User: The target is a bacterial copper-binding protein, and the binder is a 93-residue minibinder.

Target sequence: MADGPVATGKTVSVPATTSGSKTLHVKMESTKFVPDEVTVETGTTIIWVNEDTVKHNVTSSDGSFQSEDLVKGGAYSFTFREPGTYEYTCTLHPPGMKGTVIVED

Starting binder: QNFEEFFDKKEGTYRITITKKGKNYIMRITNKKGEQIQMPLLDKDAYLAIRELLSEKNKKIFDKIWKEMLKVAKSGKLKFKNGKYIYDKTIKQ

The two are predicted to dock like this:
């Protein structure tokens, strides 16, 4: 079996080519990022929305993106312009509330 | 979460703050219900992504905020107010 049991974590990979930027949504619910791993192209915007009743934030490990604390219904929008692997957390709920954005050319 | 009617004209009070965390400048817009939109200051693609979630009426309000924030950022007059925010303005409309 070449691929193993099930493809994991990957979401839509659509180029941000012309007048429209690709936008992807990540929910913060049950003290998790959903999905918690995404692969996107450069130019993709991710919108995080807090659907929990407690506060969450989006804080990258390398300091390249960071939200303030978000209440229920709050959103944070960020556009990824450089290829790389970006790990992030909610600093209010370590160590289990974490996510990864993989940005490809 | 439904952002189509984030700006309610009849209760059209919203608060715009800019804060700094590390090297990141974060613009936050808070409506009367306490709902928030946050994005990096002056990030046009982040702004456009949110804009597409809004009704046509609310796009016009959001565009006015965007244009005002461009002027504020270009002015070089961002400063702390009440210890924490480097910009804090409440707008009725």
């Amino acid at each position: 079996m070449a691929d193993g049991p099930v493809a994991t974590g990957k979401t839509v990979s659509v180029p941000a080519t012309t007048s429209g930027s690709k936008t992807l949504h990540v929910k913060m619910e049950s003290t998790k990022f959903v999905p918690d791993e995404v692969t996107v192209e450069t130019g993709t915007t991710i919108i995080w929305v807090n659907e929990d009743t407690v506060k969450h934030n989006v804080t990258s490990s390398d300091g390249s993106f960071q939200s303030e604390d978000l209440v229920k219904g709050g959103a944070y929008s960020f556009t990824f312009r450089e290829p790389g692997t970006y790990e992030y957390t909610c600093t209010l709920h370590p160590p289990g509330m974490k996510g990864t954005v993989i940005v490809e050319d | 979460q439904n952002f189509e009617e984030f700006f309610d004209k009849k209760e059209g009070t919203y608060r715009i703050t800019i804060t700094k965390k590390g090297k990141n400048y974060i613009m936050r817009i808070t409506n009367k219900k306490g709902e928030q939109i946050q994005m990096p200051l002056l990030d046009k693609d982040a702004y456009l992504a949110i804009r597409e979630l809004l009704s046509e009426k609310n796009k016009k309000i959001f565009d006015k905020i965007w244009k005002e924030m461009l002027k504020v950022a270009k002015s070089g007059k961002l400063k702390f107010k009440n210890g924490k925010y480097i910009y804090d303005k409440t707008i009725k409309q």

Where do they meet?

Advisor: The site centres on the target strand from Gly73 to Thr79, with neighbouring strands and the loop around Glu68. The binder's third strand pairs with the backbone of target Ala75 and Ser77. Its first helix lies against target His25, Thr45 and Ile47, while its Asp43 and Asp45 form salt bridges to target Arg81. All structures and binding outcomes here are computed, not measured.

User: What does asparagine in place of the binder's Ile26 do?

Advisor: Predicted affinity increases. Isoleucine, on the second strand, rests against target Gln66, Ser67 and Glu68, whereas asparagine only grazes that region. The binder shifts, its Arg28 gaining a salt bridge to target Glu68 and its Pro40 meeting target Tyr76. A compact polar side chain may suit this polar loop better. This design becomes the parent, on which further mutations are made until something outranks it.

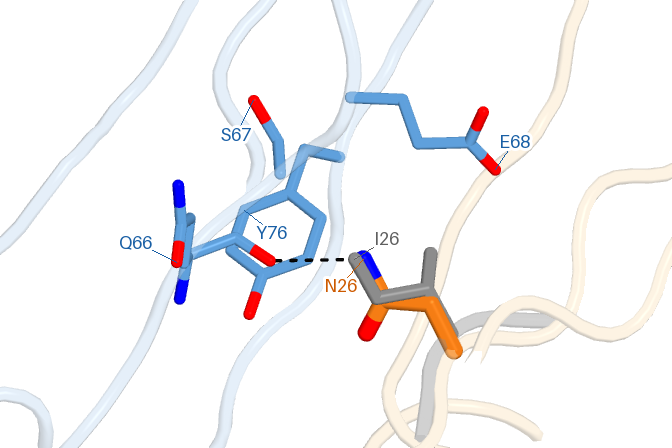
Asparagine in place of Ile26 near target Gln66, Ser67, Glu68 and Tyr76, with the old side chain gray, the new one orange and target residues blue. Only one of the repeated predictions is pictured each time, with dashes for its possible hydrogen bonds; the text counts only contacts that most of the models share.

User: And aspartate in place of Glu52?

Advisor: The design ranks about the same, so the parent stays. Neither acid at this helix position holds a steady contact with the target, which may be why shortening it matters little, although binder Pro40 loses touch with target Tyr76.

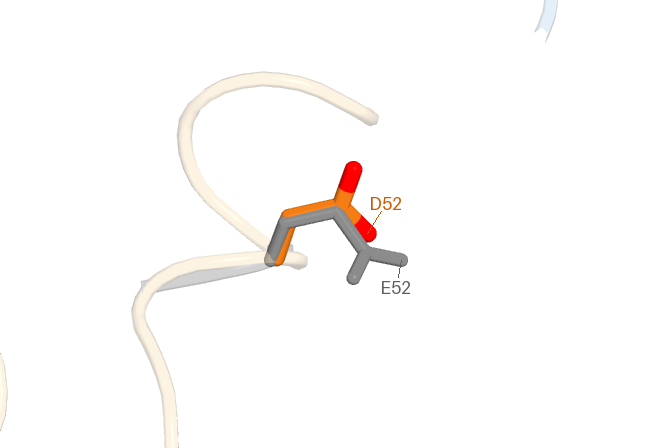
Aspartate in place of Glu52, with the old binder overlaid on the new pose and no target residue close enough to draw.

User: What about threonine in place of Lys21, serine in place of Asn26, valine in place of Gln38 and leucine in place of Ala46?

Advisor: This design ranks far worse, and cannot be placed reliably on the target. In the parent, Gln38 hydrogen-bonds to the backbone of target Glu68 and Asp69, and Ala46 sits against target Ser77. Valine has no amide for those bonds and leucine may crowd the strand, but no single mutation can be blamed.

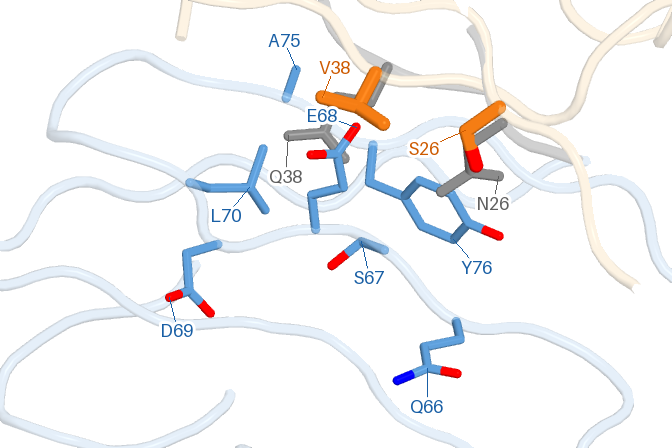
Valine in place of Gln38 and serine in place of Asn26, overlaid on the parent's pose near target Gln66, Glu68, Asp69 and Tyr76.

User: How does isoleucine in place of Pro40 fare?

Advisor: The modelled interaction gets much weaker. This third-strand proline touches target Tyr76 and Phe78, and isoleucine keeps only Phe78. The binder moves, and its Ala46 loses both packing and a backbone hydrogen bond at target Ser77. Proline's rigid ring may help seat the strand and helix together.

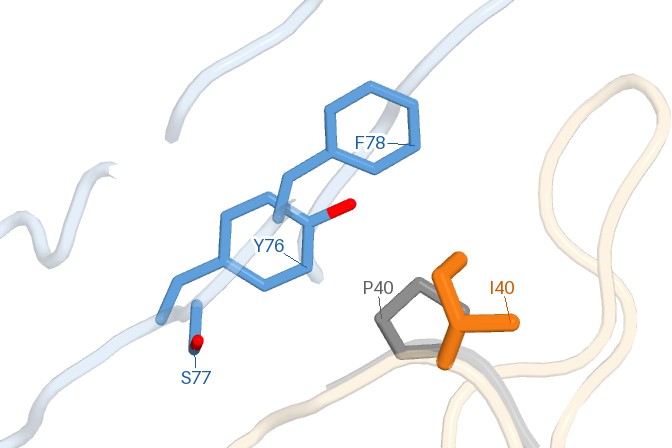
Isoleucine in place of Pro40, beside target Tyr76, Ser77 and Phe78.

User: Phenylalanine in place of Gln36?

Advisor: Predicted affinity decreases sharply. This third-strand position keeps its backbone pairing with target Ala75 but trades contact with target Val71 for Glu68, Asp69 and Leu70. The pose changes, and binder Thr19 and Asn24 lose their hydrogen bonds to the target. Accommodating the ring seems to cost more than its packing returns.

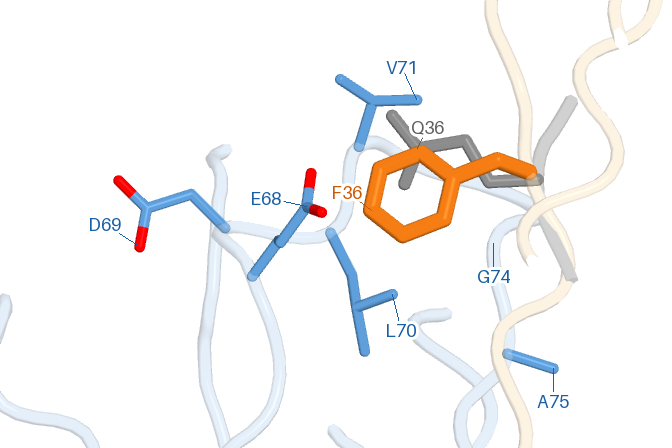
Phenylalanine in place of Gln36, with target Glu68, Asp69, Leu70, Val71 and Ala75.

User: What happens with tyrosine in place of Arg28?

Advisor: It underperforms badly in silico. The second-strand arginine forms a salt bridge with target Glu68, while tyrosine merely lies against that residue, and binder Thr19 loses its hydrogen bond to it. A bulky aromatic ring may be a poor neighbour for the carboxylate, though this does not establish that a positive charge is required.

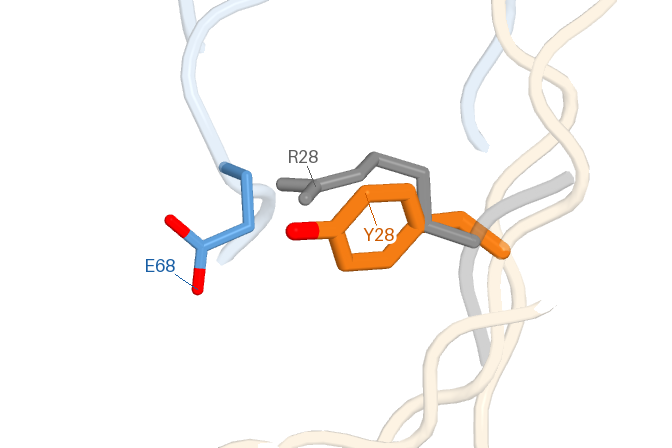
Tyrosine in place of Arg28 beside target Glu68, with the old binder overlaid on the new pose.

User: Suppose the binder has aspartate in place of Gly34, serine in place of Asp43, valine in place of Ala49 and serine in place of Leu53.

Advisor: That is expected to reduce affinity greatly. The serines give up the salt bridge to target Arg81 and the contact with target His25. Binder Val49 still meets target Thr45, and position 34 remains marginal. The binder also shifts, breaking the backbone bonds from its Ala46 to target Ser77 and Thr79. The helix appears to lose its anchoring, though the individual effects cannot be separated.

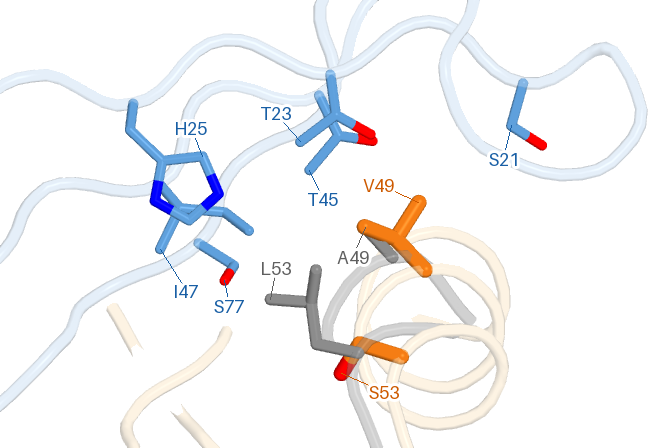
Valine in place of Ala49 and serine in place of Leu53, near target His25, Thr45 and Ile47.

User: And tyrosine in place of both Lys21 and Asn26, histidine in place of Asp45 and phenylalanine in place of Leu53?

Advisor: The design ranks far worse, with no dependable binding pose. Histidine removes an acid that pairs with target Arg81, and the other rings add bulk where the parent faces target Gln66 and His25. Lost charge, crowding or both could be responsible.

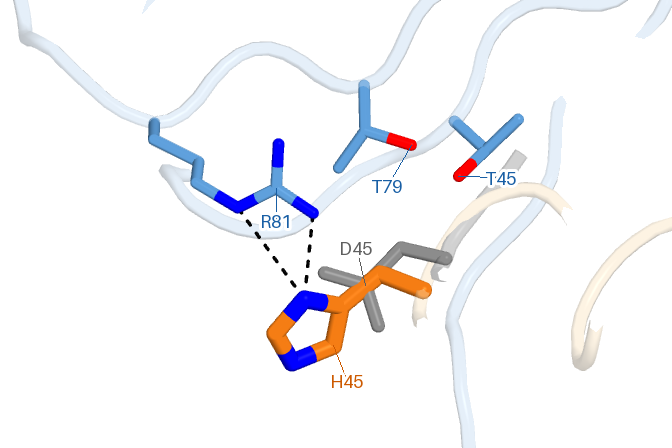
Histidine in place of Asp45, with target Thr45, Thr79 and Arg81.

User: What does glutamine in place of Asn26 give?

Advisor: A large decrease in predicted affinity. Both amides only brush the target, but with the longer one, binder Asn24 and Gln38 lose hydrogen bonds to the backbone of target Gly63 and Asp69, respectively, and binder Pro40 leaves target Tyr76. Length seems to matter here as well as polarity.

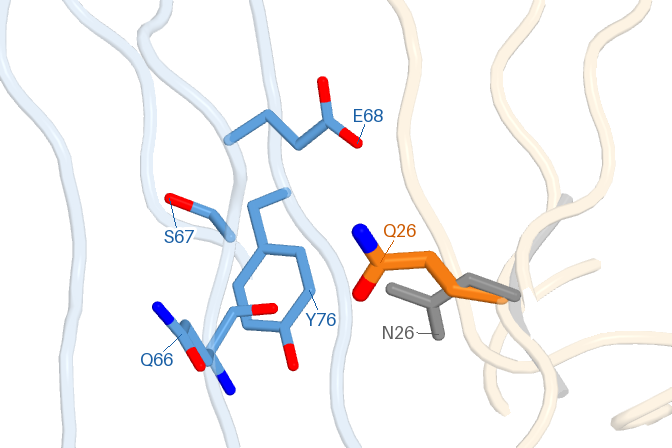
Glutamine in place of Asn26 near target Gln66, Ser67, Glu68 and Tyr76, with the old binder overlaid on the new pose.

User: How about methionine in place of Ile16, lysine in place of Leu42, phenylalanine in place of Tyr47 and aspartate in place of Glu52?

Advisor: This design outperforms the parent in silico, and all four mutations carry forward. None of the old residues contacts the target steadily, and of the new ones only Asp52 skims it, at target Thr17 and Ser19. Binder Phe3 gains contact with target Ile47 and binder Met39 with target Ser77, while losses include the salt bridge from binder Arg28. These contacts do not clearly explain the gain.

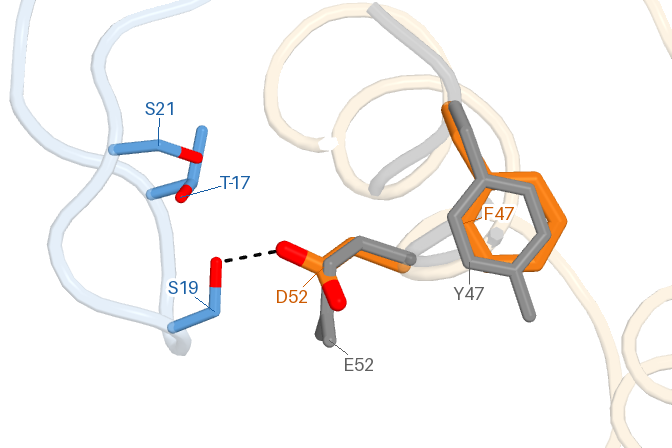
Aspartate in place of Glu52 and phenylalanine in place of Tyr47, with target Thr17, Ser19 and Ser21.

User: Histidine in place of Ala46?

Advisor: The modelled interaction becomes far weaker. This helix alanine nestles against target Ser77, with backbone hydrogen bonds to Ser77 and Thr79. Histidine touches target Phe78 and bonds to Thr79, but abandons Ser77, as does binder Met39. A small side chain probably lets the helix approach the strand closely.

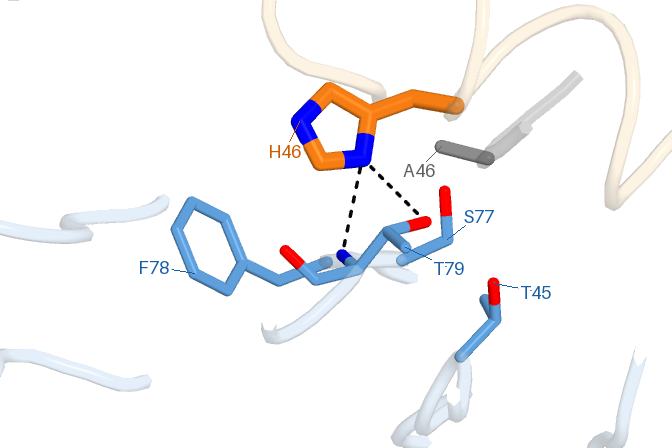
Histidine in place of Ala46, among target Thr45, Ser77, Phe78 and Thr79.

User: What follows from phenylalanine in place of Gln38?

Advisor: Predicted affinity decreases steeply. The ring preserves the strand pairing and the packing against target Glu68, Leu70 and Tyr76, but cannot make glutamine's hydrogen bond to the Glu68 backbone. Binder Arg28 regains its salt bridge without rescuing the design, which suggests that the amide's bond matters.

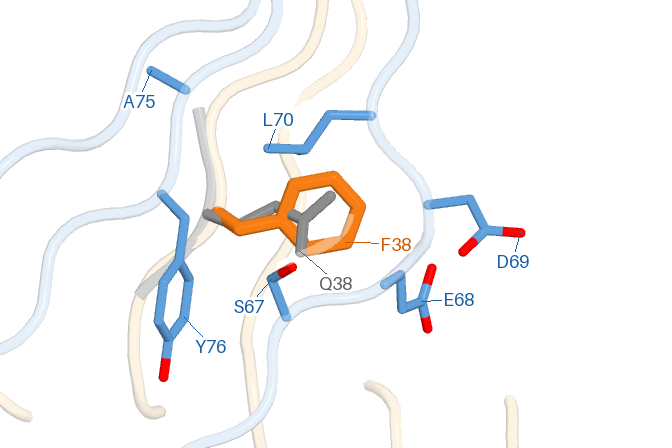
Phenylalanine in place of Gln38, with target Glu68, Leu70, Ala75 and Tyr76.

User: And isoleucine in place of Asn24?

Advisor: Predicted affinity is essentially unchanged, and the parent is kept. The second-strand asparagine hydrogen-bonds to the backbone of target Gly63, while isoleucine makes only glancing contact with that loop. This bond appears dispensable.

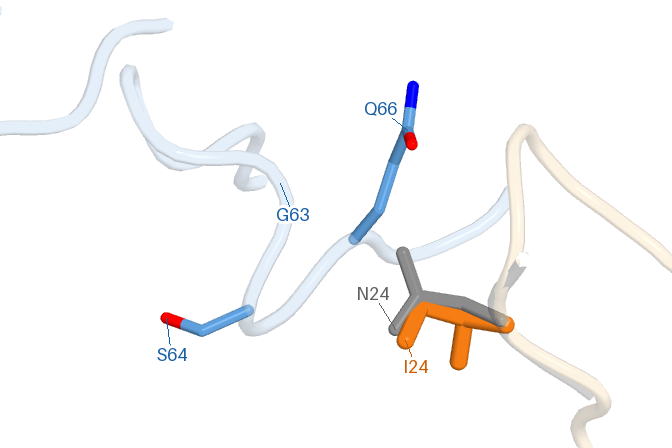
Isoleucine in place of Asn24 near target Gly63, Ser64 and Gln66, with the old binder overlaid on the new pose.

User: What about leucine in place of Phe3 with glycine in place of Asn26?

Advisor: The pair ranks worse. In the binder's opening loop, leucine keeps phenylalanine's contact with target Ile47 but misses Ala75. Glycine loses the hydrogen bond that Asn26 makes, in this parent, to the backbone of target Gln66. Binder Gln1 and Thr19 also lose contacts, and either mutation could account for the decline.

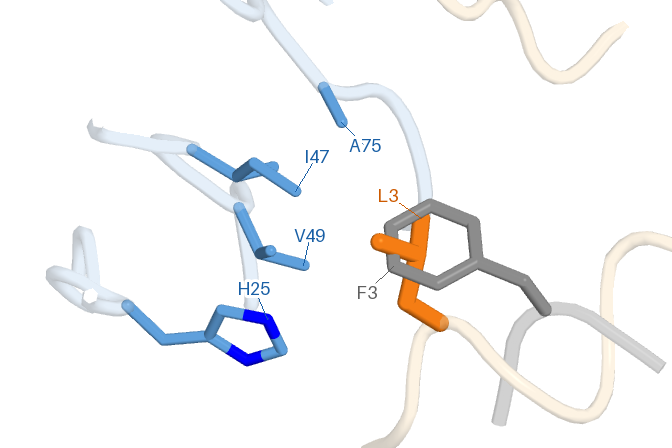
Leucine in place of Phe3, with target His25, Ile47, Val49 and Ala75.

User: How does the binder do with histidine in place of Asn24, isoleucine in place of Gln36, glutamine in place of Asp43 and leucine in place of Ala49?

Advisor: It underperforms by a wide margin in silico, and its position on the target is uncertain. Glutamine lacks the charge that pairs with target Arg81, leucine may crowd target Thr45, and isoleucine alters a position that pairs with target Ala75. Each mutation's share is unknown.

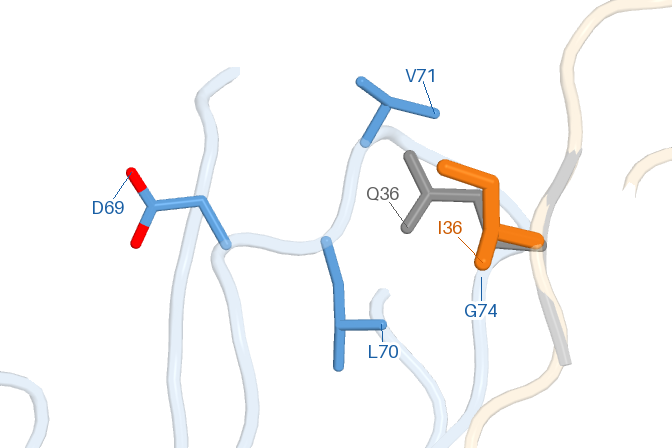
Isoleucine in place of Gln36, with target Asp69, Leu70, Val71 and Gly74.

User: Aspartate in place of Met39?

Advisor: This mutation is expected to reduce affinity severely, and no credible pose emerges. Methionine lies against target Ser77, right beside the paired backbones. Aspartate is costly to bury and poorly suited to strands, so it may disrupt the pairing or the binder's own fold.

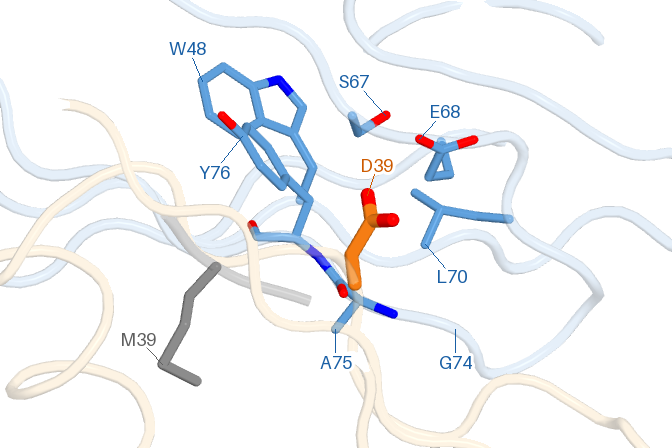
Aspartate in place of Met39, overlaid on the parent's pose, with target Glu68, Leu70, Ala75 and Tyr76.

User: What does phenylalanine in place of Gln1 change?

Advisor: The ranking holds about level, so the parent remains. Both residues touch target Val49. The ring also reaches target Gly73, and binder Gln38 recovers its bond to the backbone of target Asp69. Extra contact at a chain end may be worth little because termini tend to be mobile.

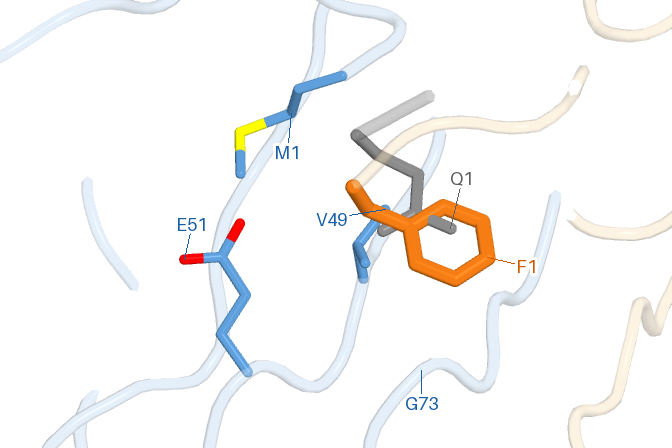
Phenylalanine in place of Gln1, near target Val49, Glu51 and Gly73.

User: And asparagine in place of Gln1 with glutamate in place of Arg28?

Advisor: The modelled interaction gets stronger, making this the new parent. Asparagine still touches target Val49, and glutamate, like arginine in the previous parent, hardly contacts target Glu68. Elsewhere, binder Gln36 gains hydrogen bonds to the backbone of target Asp69 and Val71 and settles against Leu70, while binder Phe3 and Thr19 lose contacts. Those new bonds may explain the gain, but neither mutation can take the credit alone.

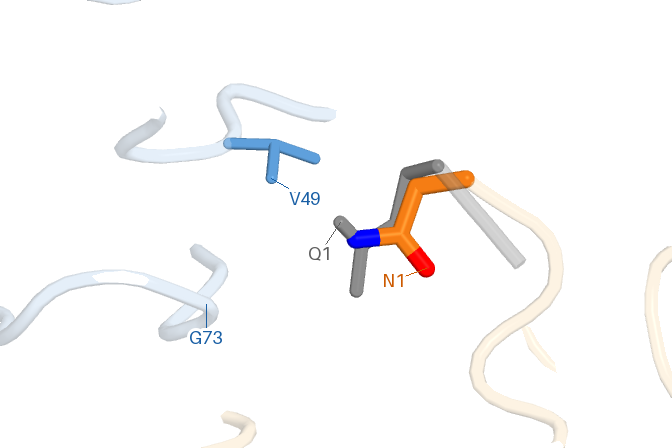
Asparagine in place of Gln1, beside target Val49 and Gly73.

User: What about lysine in place of Glu35, methionine in place of Gln36, tryptophan in place of Asp45 and threonine in place of Ala46?

Advisor: The design ranks far worse and has no well-defined pose. Methionine cannot reproduce glutamine's bonds to the target loop, tryptophan removes a salt bridge to target Arg81, and threonine adds bulk by target Ser77. Binder Glu35 has only faint contacts to lose. Any of the mutations could contribute.

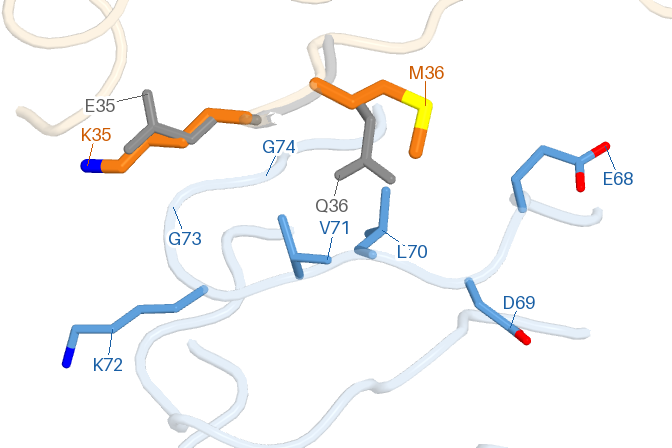
Methionine in place of Gln36 and lysine in place of Glu35, near target Asp69, Leu70, Val71 and Lys72.

User: Which design is best overall?

Advisor: The current parent, which ranks far better than the start and has a confidently predicted interface. Its mutated residues are Asn1, Met16, Asn26, Glu28, Lys42, Phe47 and Asp52.

Final binder: NNFEEFFDKKEGTYRMTITKKGKNYNMEITNKKGEQIQMPLKDKDAFLAIRDLLSEKNKKIFDKIWKEMLKVAKSGKLKFKNGKYIYDKTIKQ

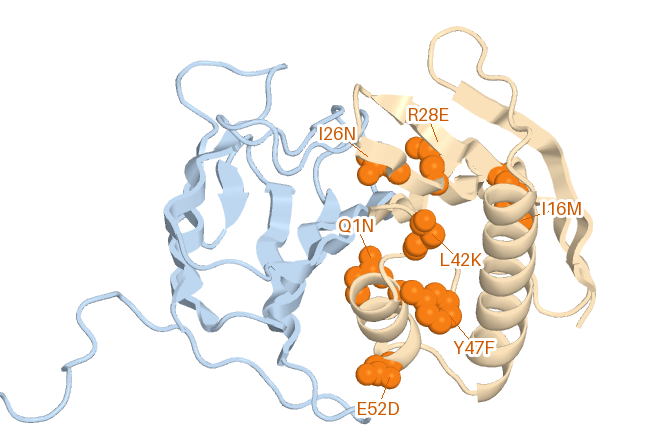
The whole final complex, with the target pale blue, the binder pale orange and side chains that differ from the start as orange spheres.

User: What does this target want from a binder?

Advisor: The predictions favor a strand paired with target Ala75 and Ser77, carrying glutamines at binder positions 36 and 38 to hydrogen-bond with the target's loop backbone from Glu68 to Val71. They also favor keeping binder Met39 and Pro40 against target Ser77 and Phe78, and a short amide at binder position 26 beside target Gln66.

Along the helix, they favor a small alanine at position 46. The best design also keeps Asp43 and Asp45 facing target Arg81, and nonpolar Ala49, Ile50 and Leu53 over target Thr45, Ile47 and His25, though none is tested alone. Its Lys21 and Lys84 form salt bridges with target Glu68, and position 28 need not be positive.

Binder positions 1, 24 and 52 tolerate some change. The predictions argue against aromatic rings at 28, 36, 38 and 46, a longer amide at 26, aspartate at 39 and isoleucine at 40.